# A minibinder for PTS sugar transporter subunit IIA

The target is PTS sugar transporter subunit IIA from Paratractidigestivibacter faecalis.

Target sequence: MGLFDVFKKKSVPASDSIMVVAPVSGEVVQLCETDEPLFSSEALGKGVAIKPSDGTVYAPVAGTISVLMPHAVGVMTADGVEVLVHIGVETVNMKGEGFTSLVSQGDAVAVGQPLVEFDRQKIADAGYEDTVFVVITNTADLSAVAPVANGPASAGDLAVTVTK

Starting binder sequence: GIYFLRVKIDDFPSRKLSKEEAKEAVEEIKEKAREKVREIFKKEGIKDYEFQSIVVVLSKNGKAEAWARVKVIQ

A model of the two together, with the target as the first chain:
């Protein structure tokens, strides 16, 4: 053995990447560029933030609705990847006003399925930001979580890749 | 089977947090959520279970909600 040889005990699968699409149209920014420490520190997981141009959240992955609040929806893939979409900062204080859930906890959803409608004007009138956070909440259990989007995006554009 | 439990955590700091304090706060919320779930399951006589994940969502200033996904083996 001339060189130190790193044997992969498991092959690196080329097809293990899971695509997380943008759940809203808007301007993708990096989490570190945002002002809420729970998101910008990645304490809630790696991902991106999107400054929305439109008020519909679409499913970023196919899976099961695991978390459902007026301002937050979580989807768990069959592979065990957990994606949280959090609408705004402090928007829980609106007590659901301006938000319409289109699904129920436990529902199966397809990628791109509408999940939540939110009224951007009501959020702004209440004094809150409507930045949408897209985070992989079980980042620590995964081999890689890679934000790949930055700048203008449409709902359905690739935003994050996940390797189990 | 898989159980989803929503628990409220009232002991979340109401002051602005640094990025490092935010990481610590999230982990503290998760551990408090596990303790609450353990207490619920003890009262219900559920002894064989495994935490699969805990998702933290802010609910109100100074409060958090945790959504625990738990595999119950009965």
């Amino acid at each position: 053995m001339g060189l130190f040889d790193v044997f992969k005990k498991k092959s690196v699968p080329a097809s293990d990447s899971i695509m997380v699409v943008a759940p809203v149209s808007g301007e993708v920014v990096q989490l570190c560029e945002t002002d809420e420490p729970l998101f910008s520190s990645e304490a809630l997981g790696k991902g991106v933030a999107i400054k929305p141009s439109d008020g519909t959240v679409y499913a970023p992955v196919a899976g099961t609705i695991s978390v459902l609040m007026p301002h937050a929806v979580g989807v768990m893939t069959a592979d065990g990847v957990e994606v949280l979409v959090h609408i705004g900062v402090e928007t829980v204080n609106m007590k659901g006003e301006g938000f319409t859930s289109l699904v129920s906890q436990g529902d199966a959803v397809a990628v791109g399925q509408p999940l939540v409608e939110f009224d951007r004007q009501k959020i702004a009138d209440a004094g809150y930001e409507d930045t949408v956070f897209v985070v992989i909440t079980n980042t620590a259990d995964l081999s890689a979580v890679a934000p790949v989007a930055n700048g203008p995006a449409s709902a359905g554009d690739l935003a994050v890749t996940v390797t189990k | 089977g898989i159980y989803f439990l929503r628990v409220k955590i009232d002991d979340f700091p109401s002051r602005k947090l640094s990025k490092e304090e935010a990481k610590e706060a999230v982990e503290e919320i998760k551990e408090k959520a596990r303790e609450k779930v353990r207490e619920i399951f003890k009262k219900e006589g559920i002894k064989d279970y495994e935490f699969q994940s805990i998702v933290v969502v802010l609910s109100k200033n100074g409060k958090a909600e945790a959504w625990a996904r738990v595999k119950v083996i009965q």

All structures and outcomes here are model predictions, not experimental results.

## The binder's strands and helix

The first variant carries Val56Arg and Lys60Leu on the binder's second strand. Val56 rests against target Leu44, while Lys60 only grazes target Val92 and Asn93. The pair is predicted to strongly disfavor binding, so the starting design remains the current lead. No reliable complex emerges. A long, charged arginine probably suits Leu44 poorly, though the two mutations cannot be judged separately.

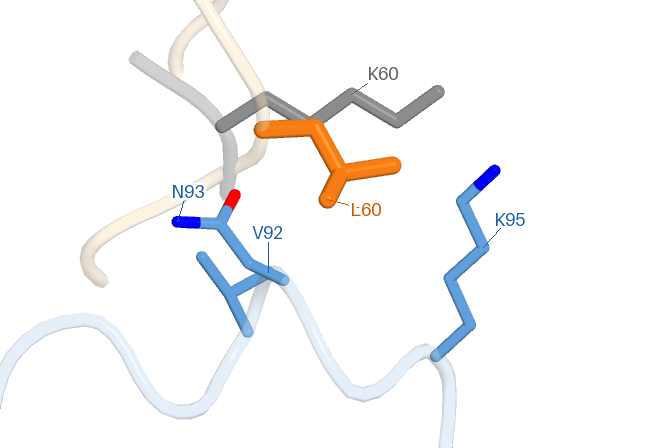
Lys60Leu near target Val92, Asn93 and Lys95, with the old side chain gray, the new one orange and target residues blue. In every panel, a dashed line is a polar contact in that particular model; the discussion ignores those that don't recur across predictions.

Next come Ser59Leu and Glu65Phe. Ser59 brushes target Val92, and Glu65, on the third strand, lies against target Met69. Against the current lead, this variant likely loses on binding. Its placement is uncertain. Both new side chains are hydrophobic, like those target residues, but they may be too bulky.

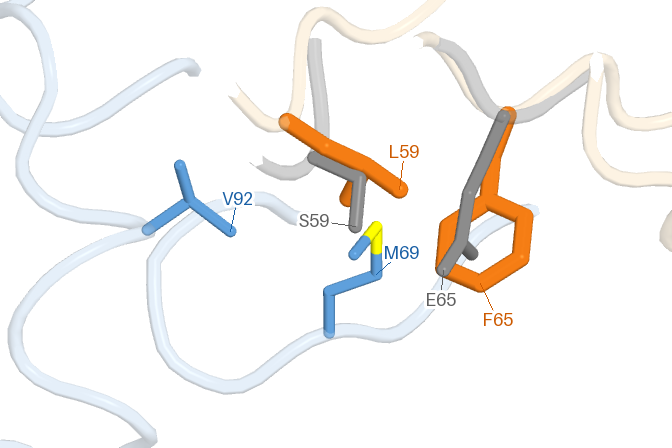
Ser59Leu and Glu65Phe with target Met69 and Val92.

Arg6His alters a first-strand residue that just reaches target Met69, and Val26Thr a helix residue packed against target Ala43 and Leu44. Predicted binding is diminished, with no dependable pose. Threonine keeps valine's shape but swaps a methyl for a hydroxyl, which may be unwelcome on this nonpolar patch.

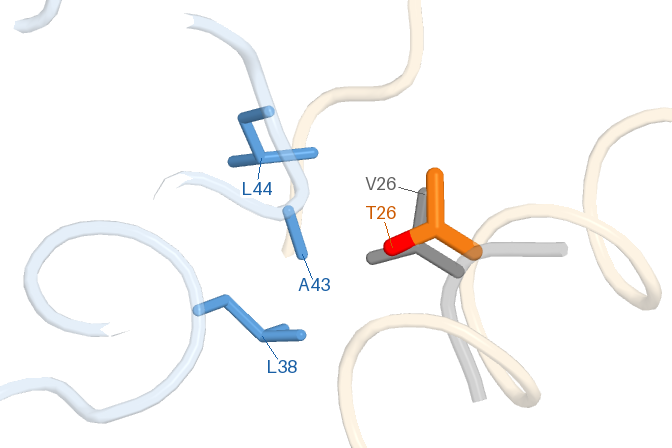
Val26Thr with target Leu38, Ala43 and Leu44.

Phe4Tyr and Leu17Glu follow. Phe4 sits on target Ser66 and Gln105, and Leu17, in a loop, skims target Pro37. Modelled binding holds about steady, and the lead is unchanged. Tyr4 keeps the same partners, suggesting room for a hydroxyl, while Glu17 makes no lasting contact. Binder Val55 gains target Glu82, but binder Arg69 loses its salt bridge to that residue, and binder Val57 leaves target Leu84.

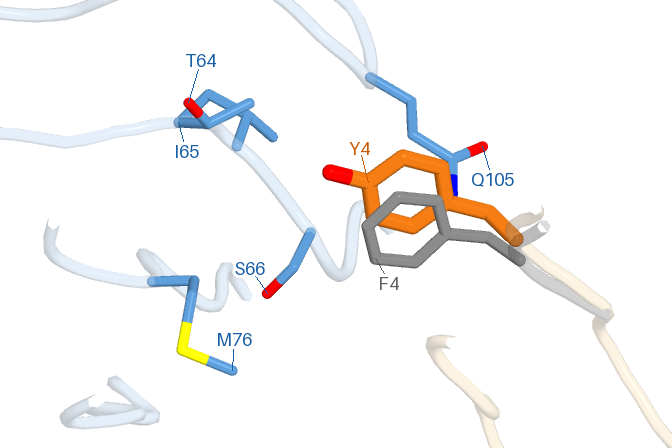
Phe4Tyr with target Ser66, Met76 and Gln105.

Leu17Tyr changes that loop residue beside target Pro37 again, now with Val57Thr, where the valine packs against target Met69 and Leu84. Together they are predicted to weigh heavily against binding. The model cannot settle on a pose. Burying a hydroxyl between two hydrophobic side chains is a plausible cost, although the tyrosine may contribute.

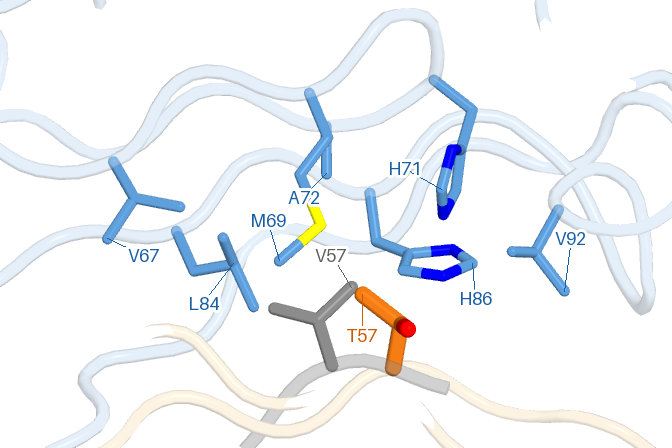
Val57Thr with target Val67, Met69, Leu84 and His86.

Lys23Gly removes a side chain resting on target Ala43, and Glu65Gln neutralizes one lying on target Met69. This variant likely loses to the current lead by a wide margin. It has no trustworthy docking. Glycine offers no side chain to pack and tends to destabilize helices, making it the more obvious suspect.

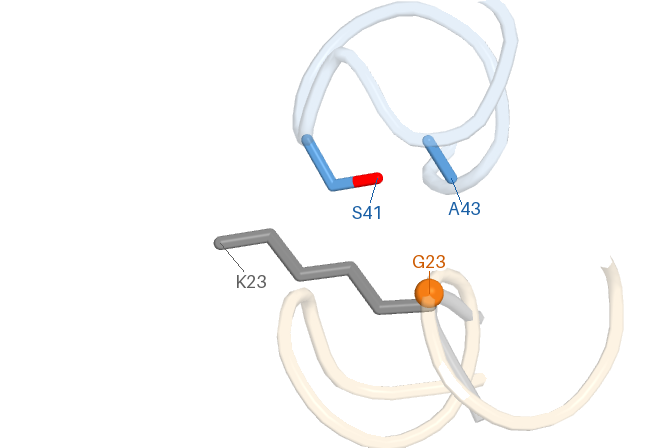
Lys23Gly with target Ser41 and Ala43.

## Around target Leu38, Leu44 and Met69

Here Leu58Met and Lys60Ala are examined. Leu58 packs against target Leu38, and Lys60 lies at the fringe, by target Val92 and Asn93. Binding is predicted to be enhanced, and this variant becomes the current lead. Both positions keep their partners, so the contacts do not explain the gain. Flexible methionine may fit Leu38 better, or removing the lysine may help.

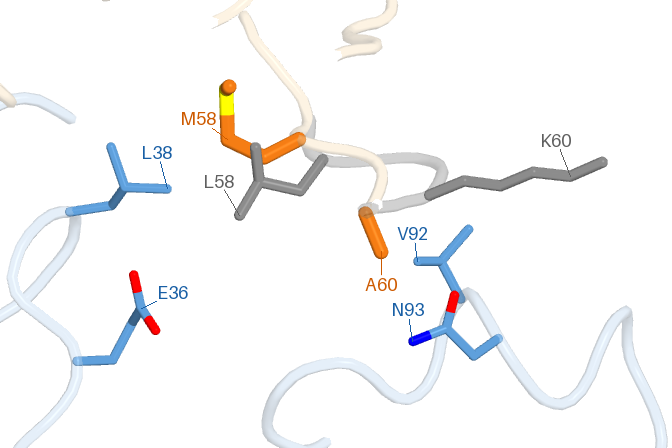
Leu58Met and Lys60Ala with target Leu38, Val92 and Asn93.

Val26Asp alone changes the helix residue facing target Ala43 and Leu44. Binding drops sharply, per the model, and no credible complex forms. A carboxylate pressed against nonpolar side chains would shed its water without compensation. Together with the earlier threonine variant, this suggests position 26 needs to be hydrophobic.

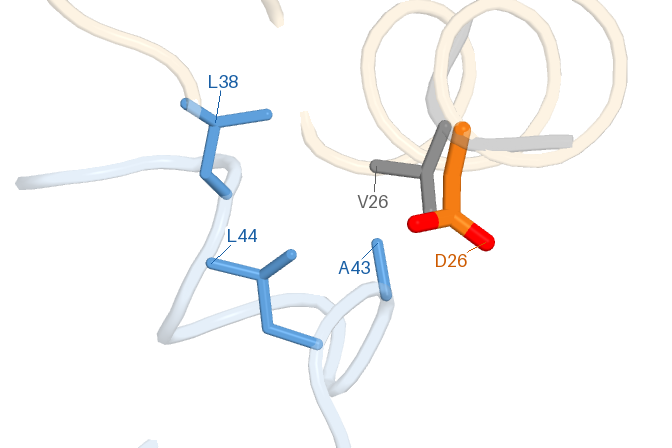
Val26Asp, overlaid on the earlier design's pose, with target Leu38, Ala43 and Leu44.

Trp67Phe shrinks a third-strand ring that spans target Val67, Leu68, Met69 and Gln105. The mutation is predicted to favor binding and is carried into the lead. Phe67 keeps target Val67 and Met69 but lets go of the other two. The smaller, wholly nonpolar ring may seat more comfortably; touching more residues is not necessarily better.

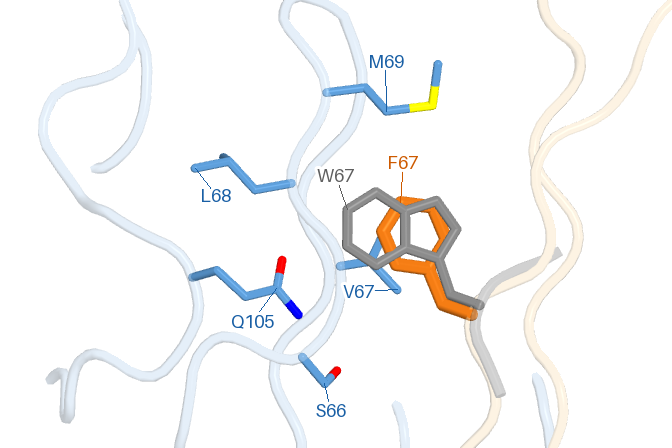
Trp67Phe with target Val67, Leu68, Met69 and Gln105.

Glu44Ala, at a helix position with no regular target contact, comes with the reversions Met58Leu and Ala60Lys. Met58 rests on target Leu38, and Ala60 grazes target Val92 and Asn93. Against the current lead, the trio likely loses badly. Leu58 still meets Leu38, while neither Lys60 nor Ala44 holds a contact. The result supports keeping Met58 and Ala60 together, though the helix mutation clouds the comparison.

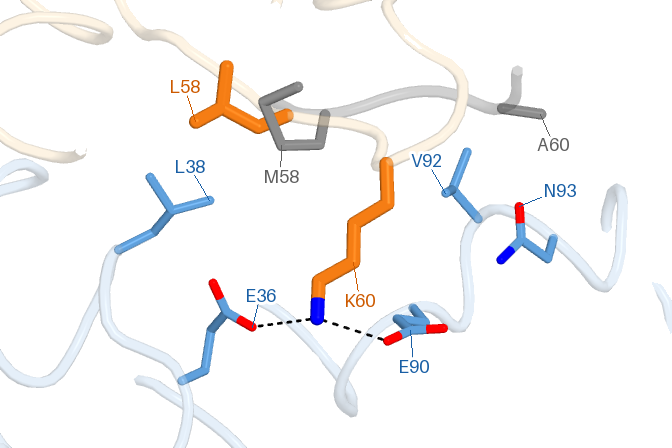
Met58Leu and Ala60Lys with target Leu38, Val92 and Asn93.

## The edges of the interface

The next variant combines Arg6Tyr, Ser53Tyr and Ser59Thr. In the lead, Arg6 hydrogen-bonds to the backbone of target Leu68, while Ser53 and Ser59 lightly touch target Glu82 and Val92, respectively. Predicted binding is greatly diminished.

New contacts do form: Tyr6 meets target Met69, Tyr53 reaches target Met76 and hydrogen-bonds to the backbone of target Ser66, and Thr59 finds target Leu38. Yet binder Met58 trades Leu38 for target His86, and binder Val57 loses target Leu84. The added bulk may push the sheet out of its preferred seat.

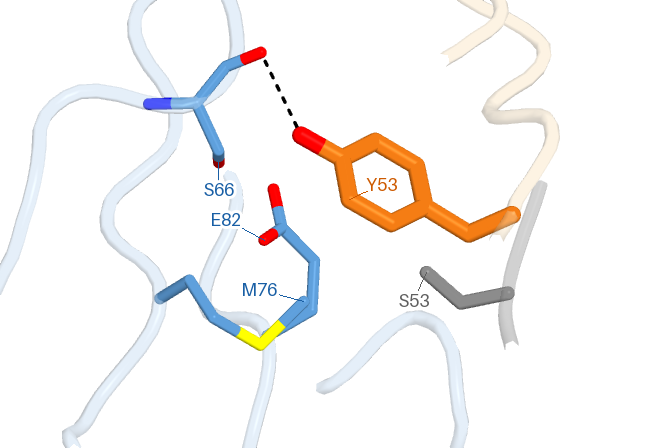
Ser53Tyr with target Ser66, Met76 and Glu82.

Leu17Gln, Lys19Gln and Ser53Glu are tried together. Leu17 skims target Pro37, Lys19 lies on target Ser40 and Ser41, and Ser53 borders target Glu82. Modelled binding falls steeply, leaving no reliable pose. Repulsion between the new Glu53 and target Glu82 is one possible cause, but it is not isolated.

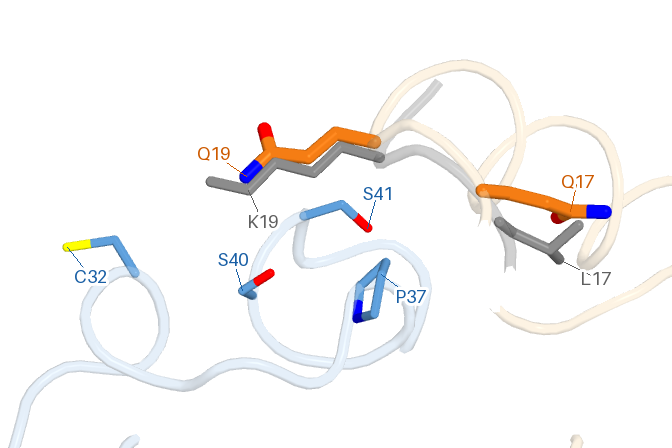
Lys19Gln and Leu17Gln with target Pro37, Ser40 and Ser41.

Phe4Leu replaces a ring now resting on target Ser66 and Met76, and Ala60Val enlarges the residue near target Val92 and Asn93. Their predicted influence on binding is roughly neutral, and neither is kept. Leu4 only brushes target Gln105, Val60 packs against Val92, and binder Arg69's salt bridge to target Glu82 disappears. Gains and losses may cancel.

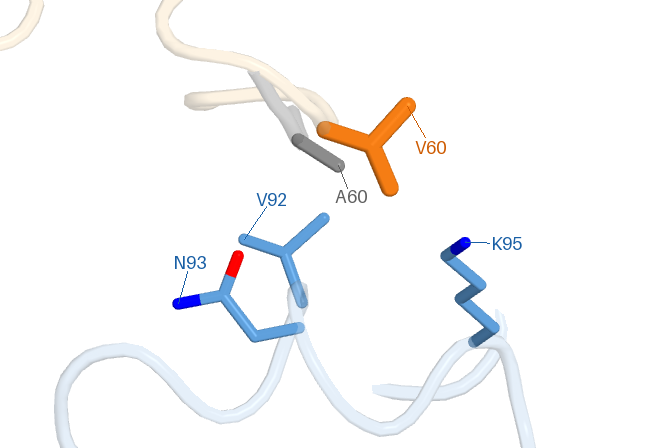
Ala60Val with target Val92, Asn93 and Lys95.

## The helix face and its neighboring strands

Ser14Ile, Ala22Leu and Ser59Gly arrive together. Ser14, in a loop, has no stable target contact; Ala22 sits on target Pro37 and Leu38; and Ser59 grazes target Val92. This variant likely wins on binding and becomes the current lead.

Leu22 keeps the same partners and may cover them more fully. Gly59 stays near Val92, and Ile14 stays out of contact. Binder Phe4 gains target Gln105 and Gly106, and binder Arg6 takes over from Glu65 on target Met69, while binder Lys19 and Lys23 lose target Ser40 and Ser41, respectively. No single mutation can be credited.

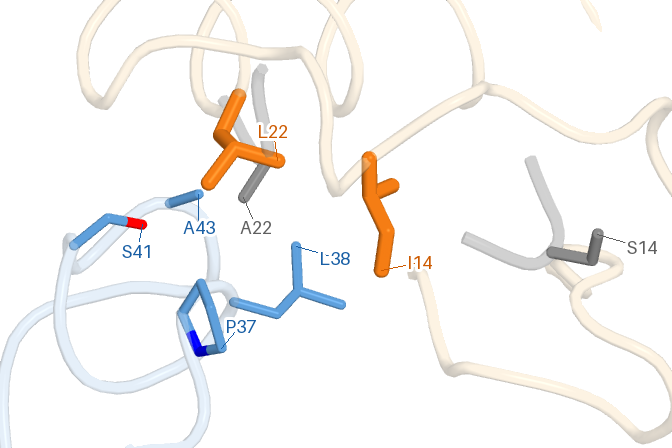
Ala22Leu and Ser14Ile with target Pro37, Leu38, Ser41 and Ala43.

Phe4Leu returns, paired with Val57Leu. Phe4 now covers target Ser66, Gln105 and Gly106, and Val57 bridges target Met69 and Leu84. Binding is expected to be diminished. Leu4 retains only Gln105 and Leu57 only Leu84; binder Val55 gains Leu84, and binder Phe67 loses a regained contact with target Leu68. Since Phe4Leu was tolerated earlier, Val57Leu is suspect, although the background and partner mutation differ.

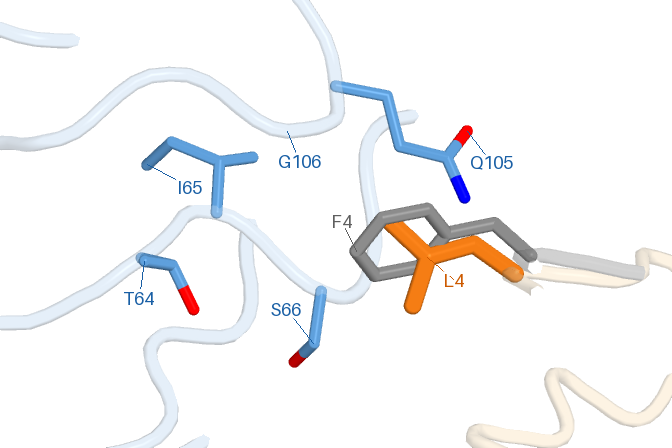
Phe4Leu with target Ser66, Gln105 and Gly106.

Ala25Val changes a helix residue with no lasting target contact. Binding drops, per the model. Val25 does not engage the target either, so contacts offer no explanation. Beta-branched valine suits helices less well than alanine and may disturb the binder's own fold.

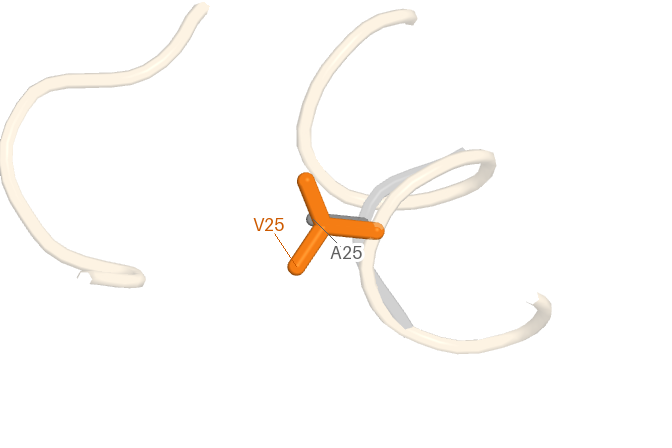
Ala25Val, with no target residue close enough to draw.

Arg6Ala, Leu22Phe and Arg69Glu alter residues packed against target Met69, the Pro37–Leu38 pair and Met76, respectively. The combination is predicted to strongly disfavor binding. No convincing pose remains. Alanine gives up reach, phenylalanine may crowd its site, and glutamate brings negative charge near target Glu82; any of these could be responsible.

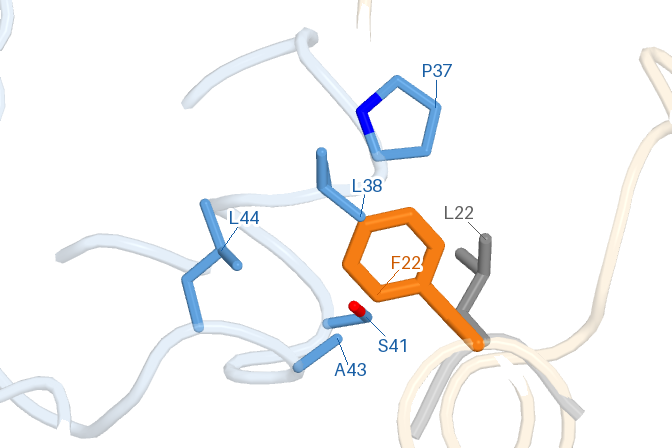
Leu22Phe, overlaid on the earlier design's pose, with target Pro37, Leu38, Ala43 and Leu44.

Ala60Asp places a charge where alanine just reaches target Val92. It likely ties with the current lead on binding and is not adopted. Asp60 forms a salt bridge with target Lys95, but a bridge at the rim may do little more than repay the cost of displacing water.

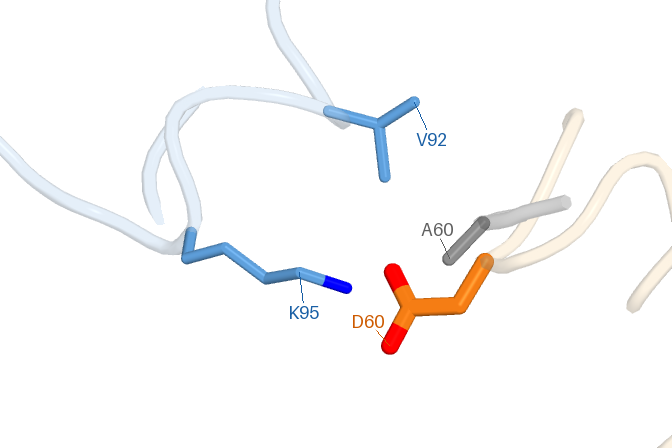
Ala60Asp with target Val92 and Lys95.

## What this target wants from a binder

The best design carries Ser14Ile, Ala22Leu, Leu58Met, Ser59Gly, Lys60Ala and Trp67Phe. It has a confidently modelled interface and is predicted to bind far better than the start.

Final binder sequence: GIYFLRVKIDDFPIRKLSKEELKEAVEEIKEKAREKVREIFKKEGIKDYEFQSIVVVMGANGKAEAFARVKVIQ

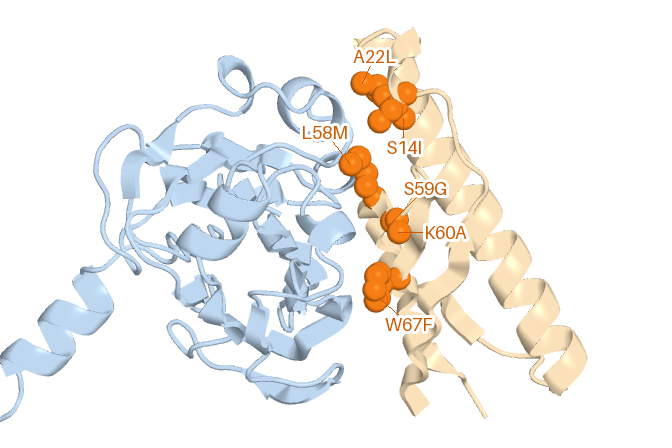
The whole final complex, with the target pale blue, the binder pale orange and side chains that differ from the start as orange spheres.

The predictions favor a closely fitted hydrophobic face. Binder Leu22 and Met58 cover target Leu38, while binder Val26 and Val56 meet target Leu44. On the sheet, binder Val55 rests on target Val67 and Thr137, binder Val57 on target Met69 and Leu84, and binder Phe67, preferred over tryptophan, on target Val67, Leu68 and Met69.

Around this core, the favored binder keeps an aromatic ring at 4, by target Ser66 and Gln105, and long basic side chains at 6, 19, 23 and 69. Position 59 appears best kept small, while 60 tolerates alanine, valine or aspartate.

The predictions argue most directly against aspartate at binder position 26 and valine at 25. Less certainly, because the mutations came in combinations, they discourage polar residues at 56 and 57, glycine at 23, bulk at 53 and 59, and acidic side chains near target Glu82.